# Reshaping a minibinder against a winged helix-turn-helix protein

The starting design is a helical minibinder of 83 residues that lays its fourth helix against a winged helix-turn-helix domain-containing protein from Arcobacteraceae. Every structure and every change in binding described here is computed, not measured.

The target, possibly one domain of the full protein: MYENENEITLTKSERNLLFLLLNNRGKKITHNQIEEFVYSGVAKTSVAIRTLIKRLRAKLPKDTIKNILDEGYYIK

The starting binder: PPEPLSEEDREELRRIVRRVMRRAGLPSLAERLIDDVDRVIDSSVEKGARLARLIREFGYDPGLSPRMSAIADIVFIQSALDQ

Backbone model:
């Protein structure tokens, strides 16, 4: 994806989310952790966070980000 | 304390970045990322040393596919450039 002259394929939020997941591989990442790390604690709806996950998934190989109980995500 | 990178070191890093960008499926953007890495190396010995260490460790993530490992490497470079 070459749409943004300031980034290589990922938006800043997508990059920060992926960084969070990669630094915590094998561990559940919750919506609260995403809000704190990616959005600097600014309140976000669950829909906004699921949308960010969906956008990031679309740019990664299949099955990279796994779902886990209670709206959690991880990379194996 | 970190030491300045030699031109030989810089060429090694460029080769690695080009390889990682091809593996990630982004070969057309390799030179843009290299320009950013070179800019940091030129401006900060400390950040340059950290980037060099990071780049030299690319591809050694046994839990990821080769493509995902390359994507991870790029994410870590970009995060380091933002520091």
């Amino acid at each position: 994806m070459y749409e943004n002259e300031n980034e290589i394929t990922l938006t800043k939020s997508e990059r920060n989310l992926l960084f969070l997941l990669l630094n915590n591989r094998g561990k559940k990442i919750t919506h609260n952790q995403i809000e704190e790390f990616v959005y600097s604690g600014v309140a976000k709806t669950s829909v906004a966070i699921r949308t960010l996950i969906k956008r990031l998934r679309a740019k990664l190989p299949k099955d990279t980000i796994k779902n886990i109980l209670d709206e959690g995500y991880y990379i194996k | 304390p970190p030491e300045p990178l030699s031109e030989e070191d810089r060429e090694e890093l460029r080769r690695i970045v080009r390889r990682v960008m091809r593996r990630a499926g982004l070969p057309s953007l390799a030179e843009r990322l290299i320009d950013d890495v070179d800019r940091v190396i030129d401006s900060s010995v400390e950040k340059g040393a950290r980037l060099a260490r990071l780049i030299r460790e690319f591809g050694y993530d046994p839990g990821l596919s080769p493509r995902m490992s390359a994507i991870a490497d790029i994410v870590f470079i970009q995060s380091a450039l933002d520091q």

Along helix 4, the binder's M68, I71, A72, V75, F76 and S79 cover a largely hydrophobic patch formed by the target's L18, F19, L22, L60, P61 and T64. At one end, the binder's Q78 and D82 meet target R15; at the other, its D61, G63 and L64 meet target R25. Both aspartates form salt bridges. The binder's L26 and L29 rest against target I8. Each variant is made from the best design so far, the incumbent, and all replacements are in the binder.

1. Would D73I be considered an affinity-maturing change? Yes, predicted affinity rises greatly, and this variant becomes the incumbent. Neither aspartate nor isoleucine at this helix 4 position keeps hold of the target, but the binder settles differently. Its L33 and D36 reach target Y2 and its F58 meets target L22, while its M68 leaves target L18 and L60. The benefit seems indirect: exchanging a charge for a hydrophobic side chain may alter how the binder's helices sit together.

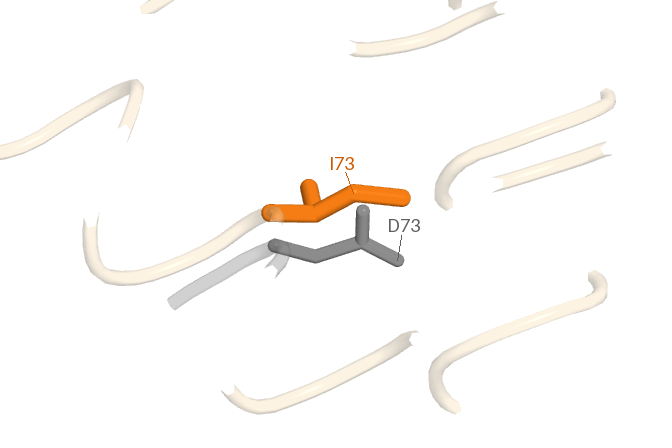
D73I, with no target residue near enough to draw; close-ups show the old side chain in gray, the new in orange and target residues in blue. In every panel, a dashed line is a polar contact in that particular model; only those that persist from model to model count as bonds in the text.

2. Would the K47L variant bind the target better or worse than the incumbent? Worse, the prediction says, and it is set aside. This helix 3 position makes no lasting contact with the target as either lysine or leucine, so the contacts do not explain the loss.

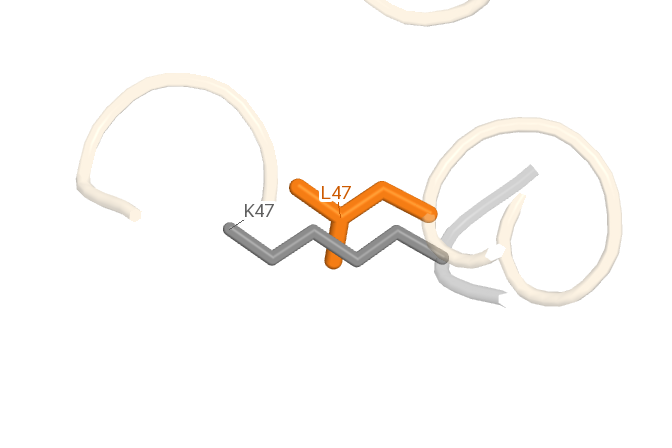
K47L, with no target residue close enough to appear.

3. May I ask whether S79E is bad news for binding? Yes, predicted binding weakens, and serine stays. Both side chains lie against target F19 from helix 4, and the binder's R32 gains a contact with target Y2. A carboxylate beside an aromatic ring, with no charged partner, may cost more to strip of water than it earns.

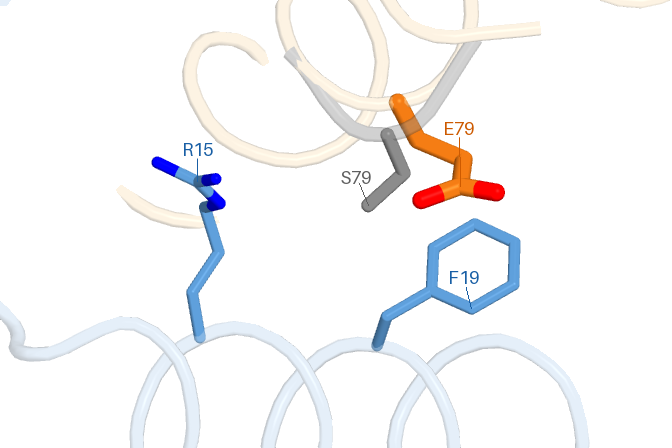
S79E beside the target's R15 and F19.

4. Would P4A+I74R+F76E count as maturing affinity? No, computed affinity erodes badly, and the set is dropped. Loop position 4 stays out of contact. On helix 4, I74 had leaned on target Y2, whereas R74 only grazes target I8. E76 keeps the phenylalanine's contact with target F19, loses target L22 and hydrogen-bonds to target N23. The binder's R50 also bonds to that asparagine and its M68 regains target L60, but its L29, L33 and D36 release target Y2. Lost hydrophobic contact may contribute, though no single replacement can be blamed.

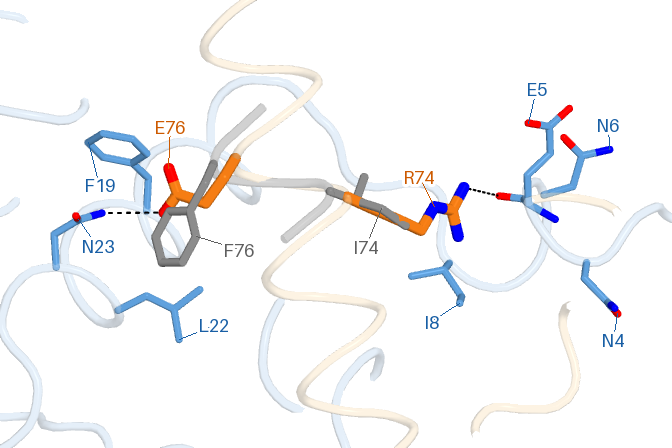
F76E and I74R among target residues including I8, F19, L22 and N23.

5. Does the L29A variant bind better or worse than the incumbent? Neither; modelled binding is about the same, and the incumbent stands. Shortening this helix 2 side chain removes its contact with target Y2, and the binder's L33, D36 and I74 lose that tyrosine too. This suggests that holding it is worth little overall.

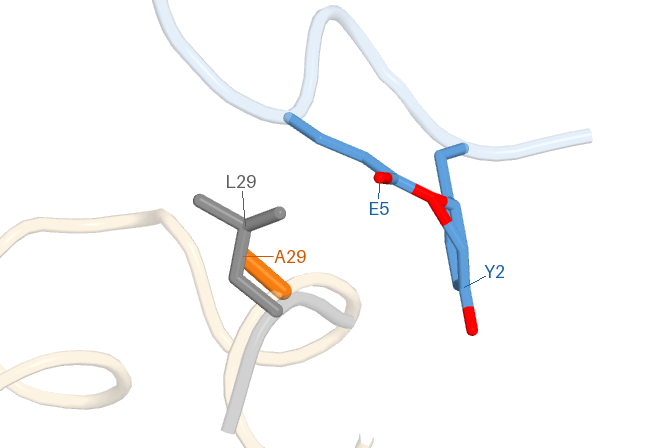
L29A near the target's Y2 and E5.

6. Is L54K+I74R+F76E bad news for binding? No, it is good news: predicted binding improves, and all three replacements are carried forward. On helix 3, L54 only brushed target N23, while K54 hydrogen-bonds to it, as do the binder's E76 and R50. Again position 76 keeps target F19 but loses L22, and position 74 trades target Y2 for a faint touch on I8. The binder's R67 exchanges a salt bridge with target E7 for a bond to the backbone of target K59.

Variant 4 had the same parent and differs only in carrying P4A instead of L54K. A reasonable inference is that lysine completes a polar network around target N23 and offsets the charge of E76, although harm from P4A cannot be excluded.

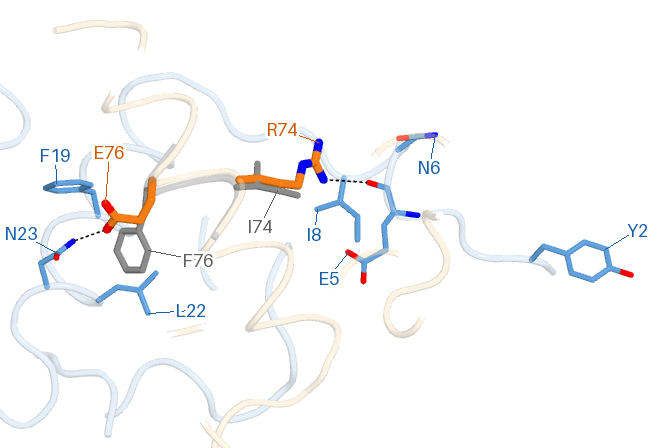
F76E and I74R with target residues including Y2, I8, F19, L22 and N23.

7. Would M68F+A70K+D82N mature affinity? No, predicted affinity falls steeply, and none of these helix 4 replacements is kept. F68 retains the methionine's contacts with target P61 and T64 and adds target L22 and I75. K70 skims target E7, where alanine had no partner. N82 loses the aspartate's salt bridge and scarcely reaches target R15. The missing charge or the bulkier ring could be responsible; this variant cannot separate them.

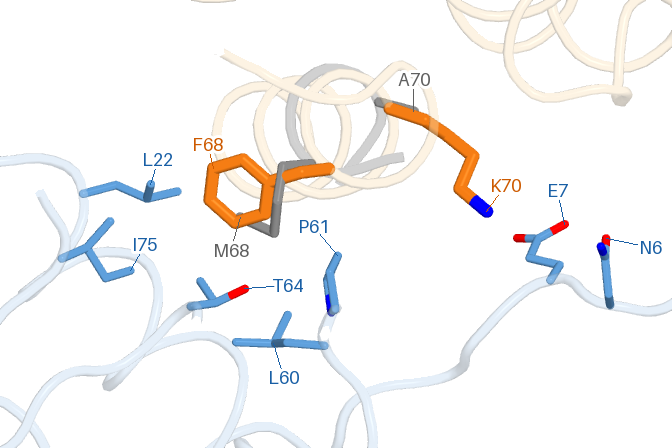
M68F and A70K with target residues including E7, L22, P61, T64 and I75.

8. Would L29A, made in the present incumbent, give better or worse binding? Better, by prediction, and it is carried forward. Here L29 has no stable partner on the target to lose. Alanine lightly touches target E7, the binder's R32 forms a salt bridge with that glutamate, and its R74 bonds to the backbone of target I8. The smaller side chain plausibly lets the arginines approach this loop, and R74 was absent in variant 5. A replacement's worth can depend on its neighbours.

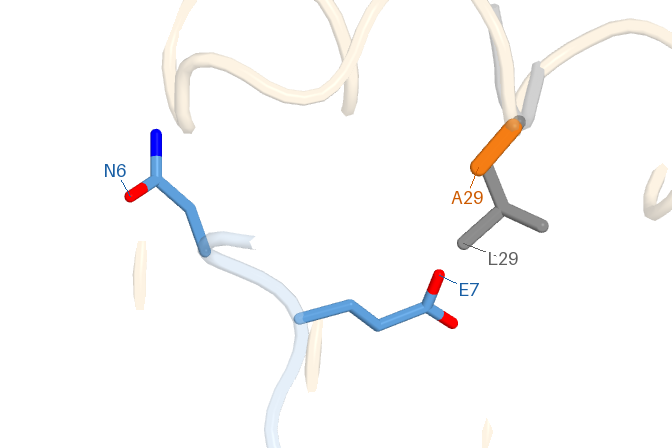
L29A near the target's N6 and E7.

9. Might L64M be bad news for binding? It is neither good nor bad in the prediction, so leucine remains. This loop leucine rests against target R25, while methionine makes only glancing contact with target L22 and R25. The site appears to tolerate a looser hydrophobic fit.

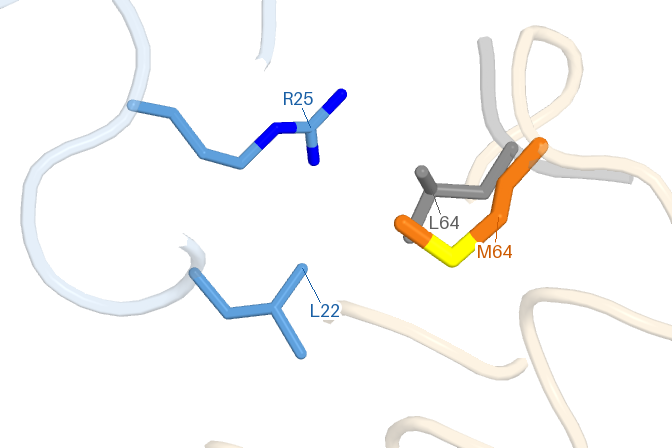
L64M beside the target's L22 and R25.

10. Is D82L an affinity-maturing change? No, it erodes computed affinity and is discarded. Near the end of helix 4, aspartate pairs with target R15, whereas leucine hardly reaches it; the binder's L26 also loses target N6. With position 82 changed alone, the salt bridge looks valuable, and its loss may explain part of variant 7.

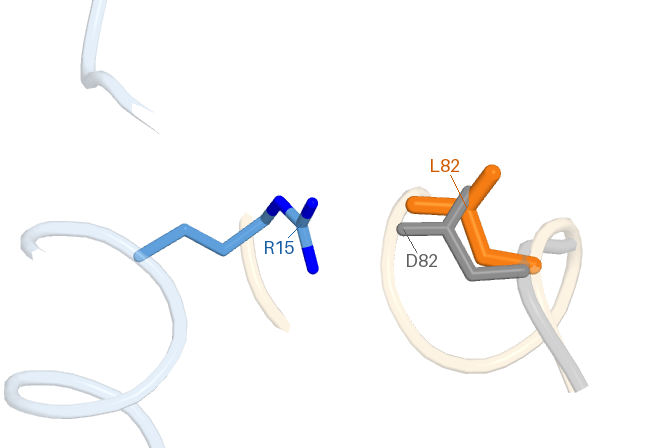
D82L beside the target's R15.

11. Would the R50D variant bind better or worse than the incumbent? It is expected to bind worse, and arginine stays. From helix 3, R50 lies against target F19 and hydrogen-bonds to target N23. Aspartate does neither, and the binder's L64 slips off target R25. The short acid presumably lacks both the reach and the hydrogen-bond donors that suit this site.

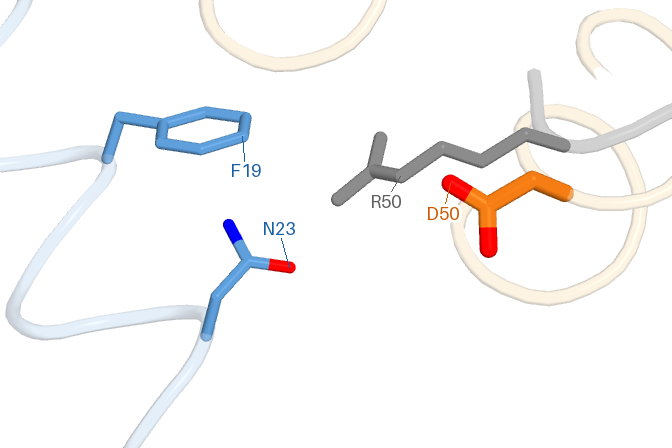
R50D with the target's F19 and N23.

12. May I ask whether K54R+S65D+S79H spells trouble for binding? No, nor does it help: predicted binding is about level, and the incumbent holds. R54 bonds to the backbone of target L22, where lysine bonded to target N23. In the loop, D65 sits more firmly against target P61 than serine did, and H79 keeps the contact with target F19. The binder's L64 and R67 lose target R25 and K59, respectively. Gains and losses may cancel.

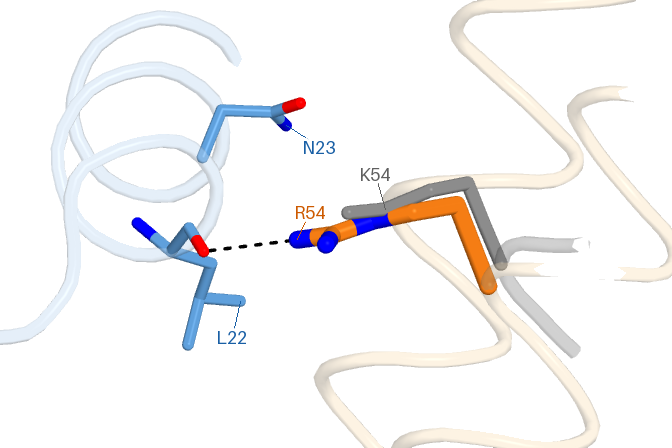
K54R beside the target's L22 and N23.

13. Would L26D+A72F+A80V be considered affinity-maturing? No, modelled affinity drops sharply, and the set is rejected. The loop residue L26 had nestled against target N6 and E7, and aspartate holds neither, perhaps repelled by the glutamate. On helix 4, F72 presses on target L22, which alanine only brushed, while position 80 stays out of contact. Despite new polar contacts elsewhere, the binder's R50 and K54 lose their bonds to target N23, and its R32 loses target E7. Crowding by the ring may contribute, but the replacements are not tested separately.

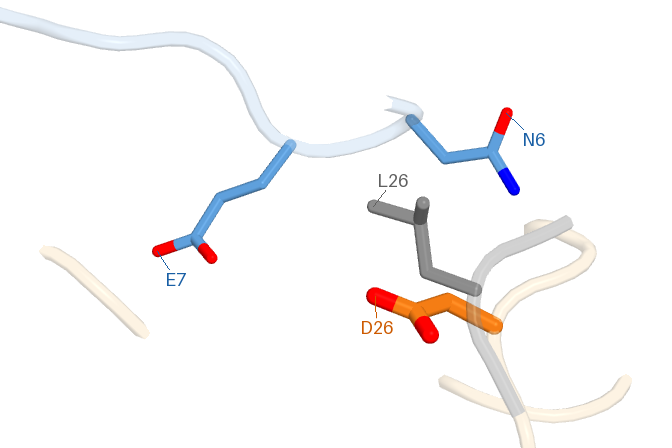
L26D near the target's N6 and E7.

14. Does the E76D variant bind better or worse than the incumbent? Far worse, as computed, so glutamate is retained. Aspartate still touches target F19 and bonds to target N23. Yet the binder's R50 loses its bond to that asparagine, its F58 leaves target L22, and its R67 releases the backbone of target K59. Keeping the same partners with a side chain one methylene shorter may pull the surrounding interface out of position.

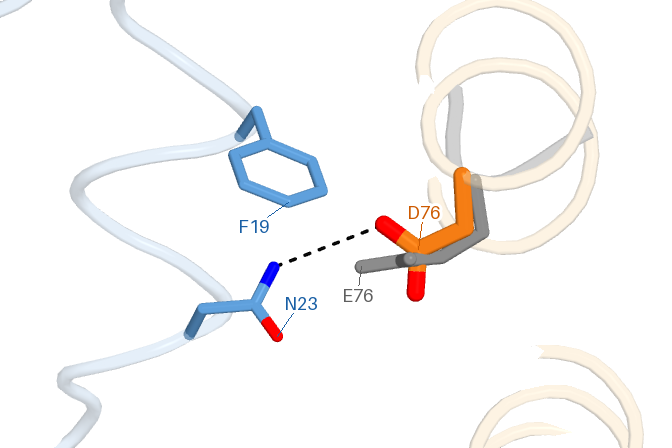
E76D with the target's F19 and N23.

15. Is R19E bad news for binding? Neither bad nor good: the prediction hardly moves, and the incumbent is unchanged. This helix 1 position engages the target with neither side chain, which probably explains why even a charge reversal is tolerated.

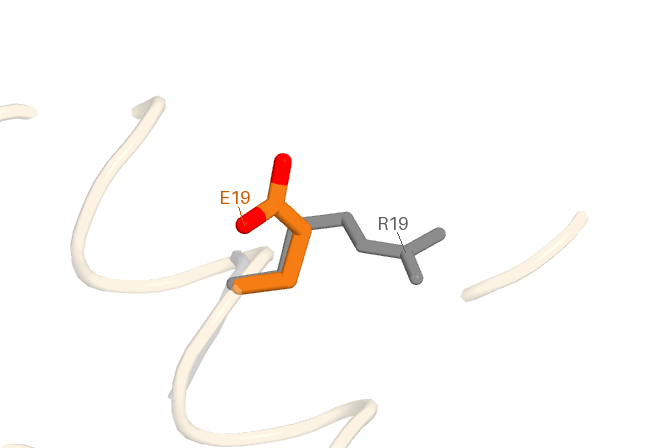
R19E, with no target residue near enough to show.

16. Would S79E mature the affinity of the present incumbent? No, predicted affinity stays flat, and serine is kept. Glutamate preserves the contact with target F19 and now forms a salt bridge with target R15, which it lacked in variant 3. That pairing may repay the cost of placing a charge here, without yielding a profit.

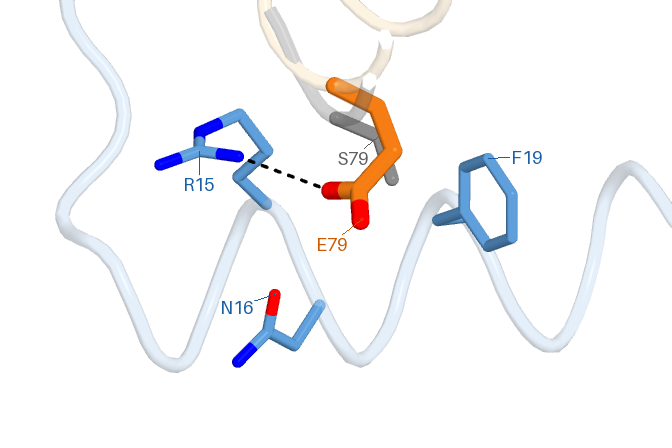
S79E with the target's R15, N16 and F19.

The best design overall is variant 8, which carries L29A+L54K+D73I+I74R+F76E. It is predicted to bind far better than the start, and its interface is modelled with confidence.

Its sequence: PPEPLSEEDREELRRIVRRVMRRAGLPSAAERLIDDVDRVIDSSVEKGARLARKIREFGYDPGLSPRMSAIAIRVEIQSALDQ

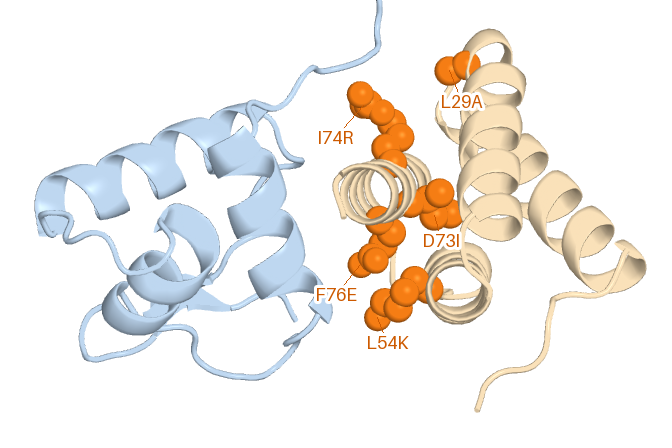
The final complex, with the target in pale blue, the binder in pale orange and the side chains that differ from the start as orange spheres.

What, then, does this target want from a binder? The predictions favor a hydrophobic centre bordered by well-placed polar groups. The binder's F58, M68, I71 and V75 cover the patch around target L18, F19, L22, L60 and P61. Beside it, the binder's long, charged R50, K54 and E76 converge on target N23. Aspartates at binder positions 61 and 82 pair with target R25 and R15, while the binder's L26, R32 and R74 hold the loop around target E7, apparently helped by a small residue at 29. Isoleucine is strongly favored over aspartate at 73, even without a direct contact.

The predictions argue against shortening the binder's E76, putting aspartate at 50, removing the charge at 82 or placing leucine at 47. Glutamate at 79 offers nothing over serine and can do harm. Aromatic rings at 68 or 72 and an acid at 26 deserve caution, although they appear only in combinations. A new contact is best judged together with what it displaces.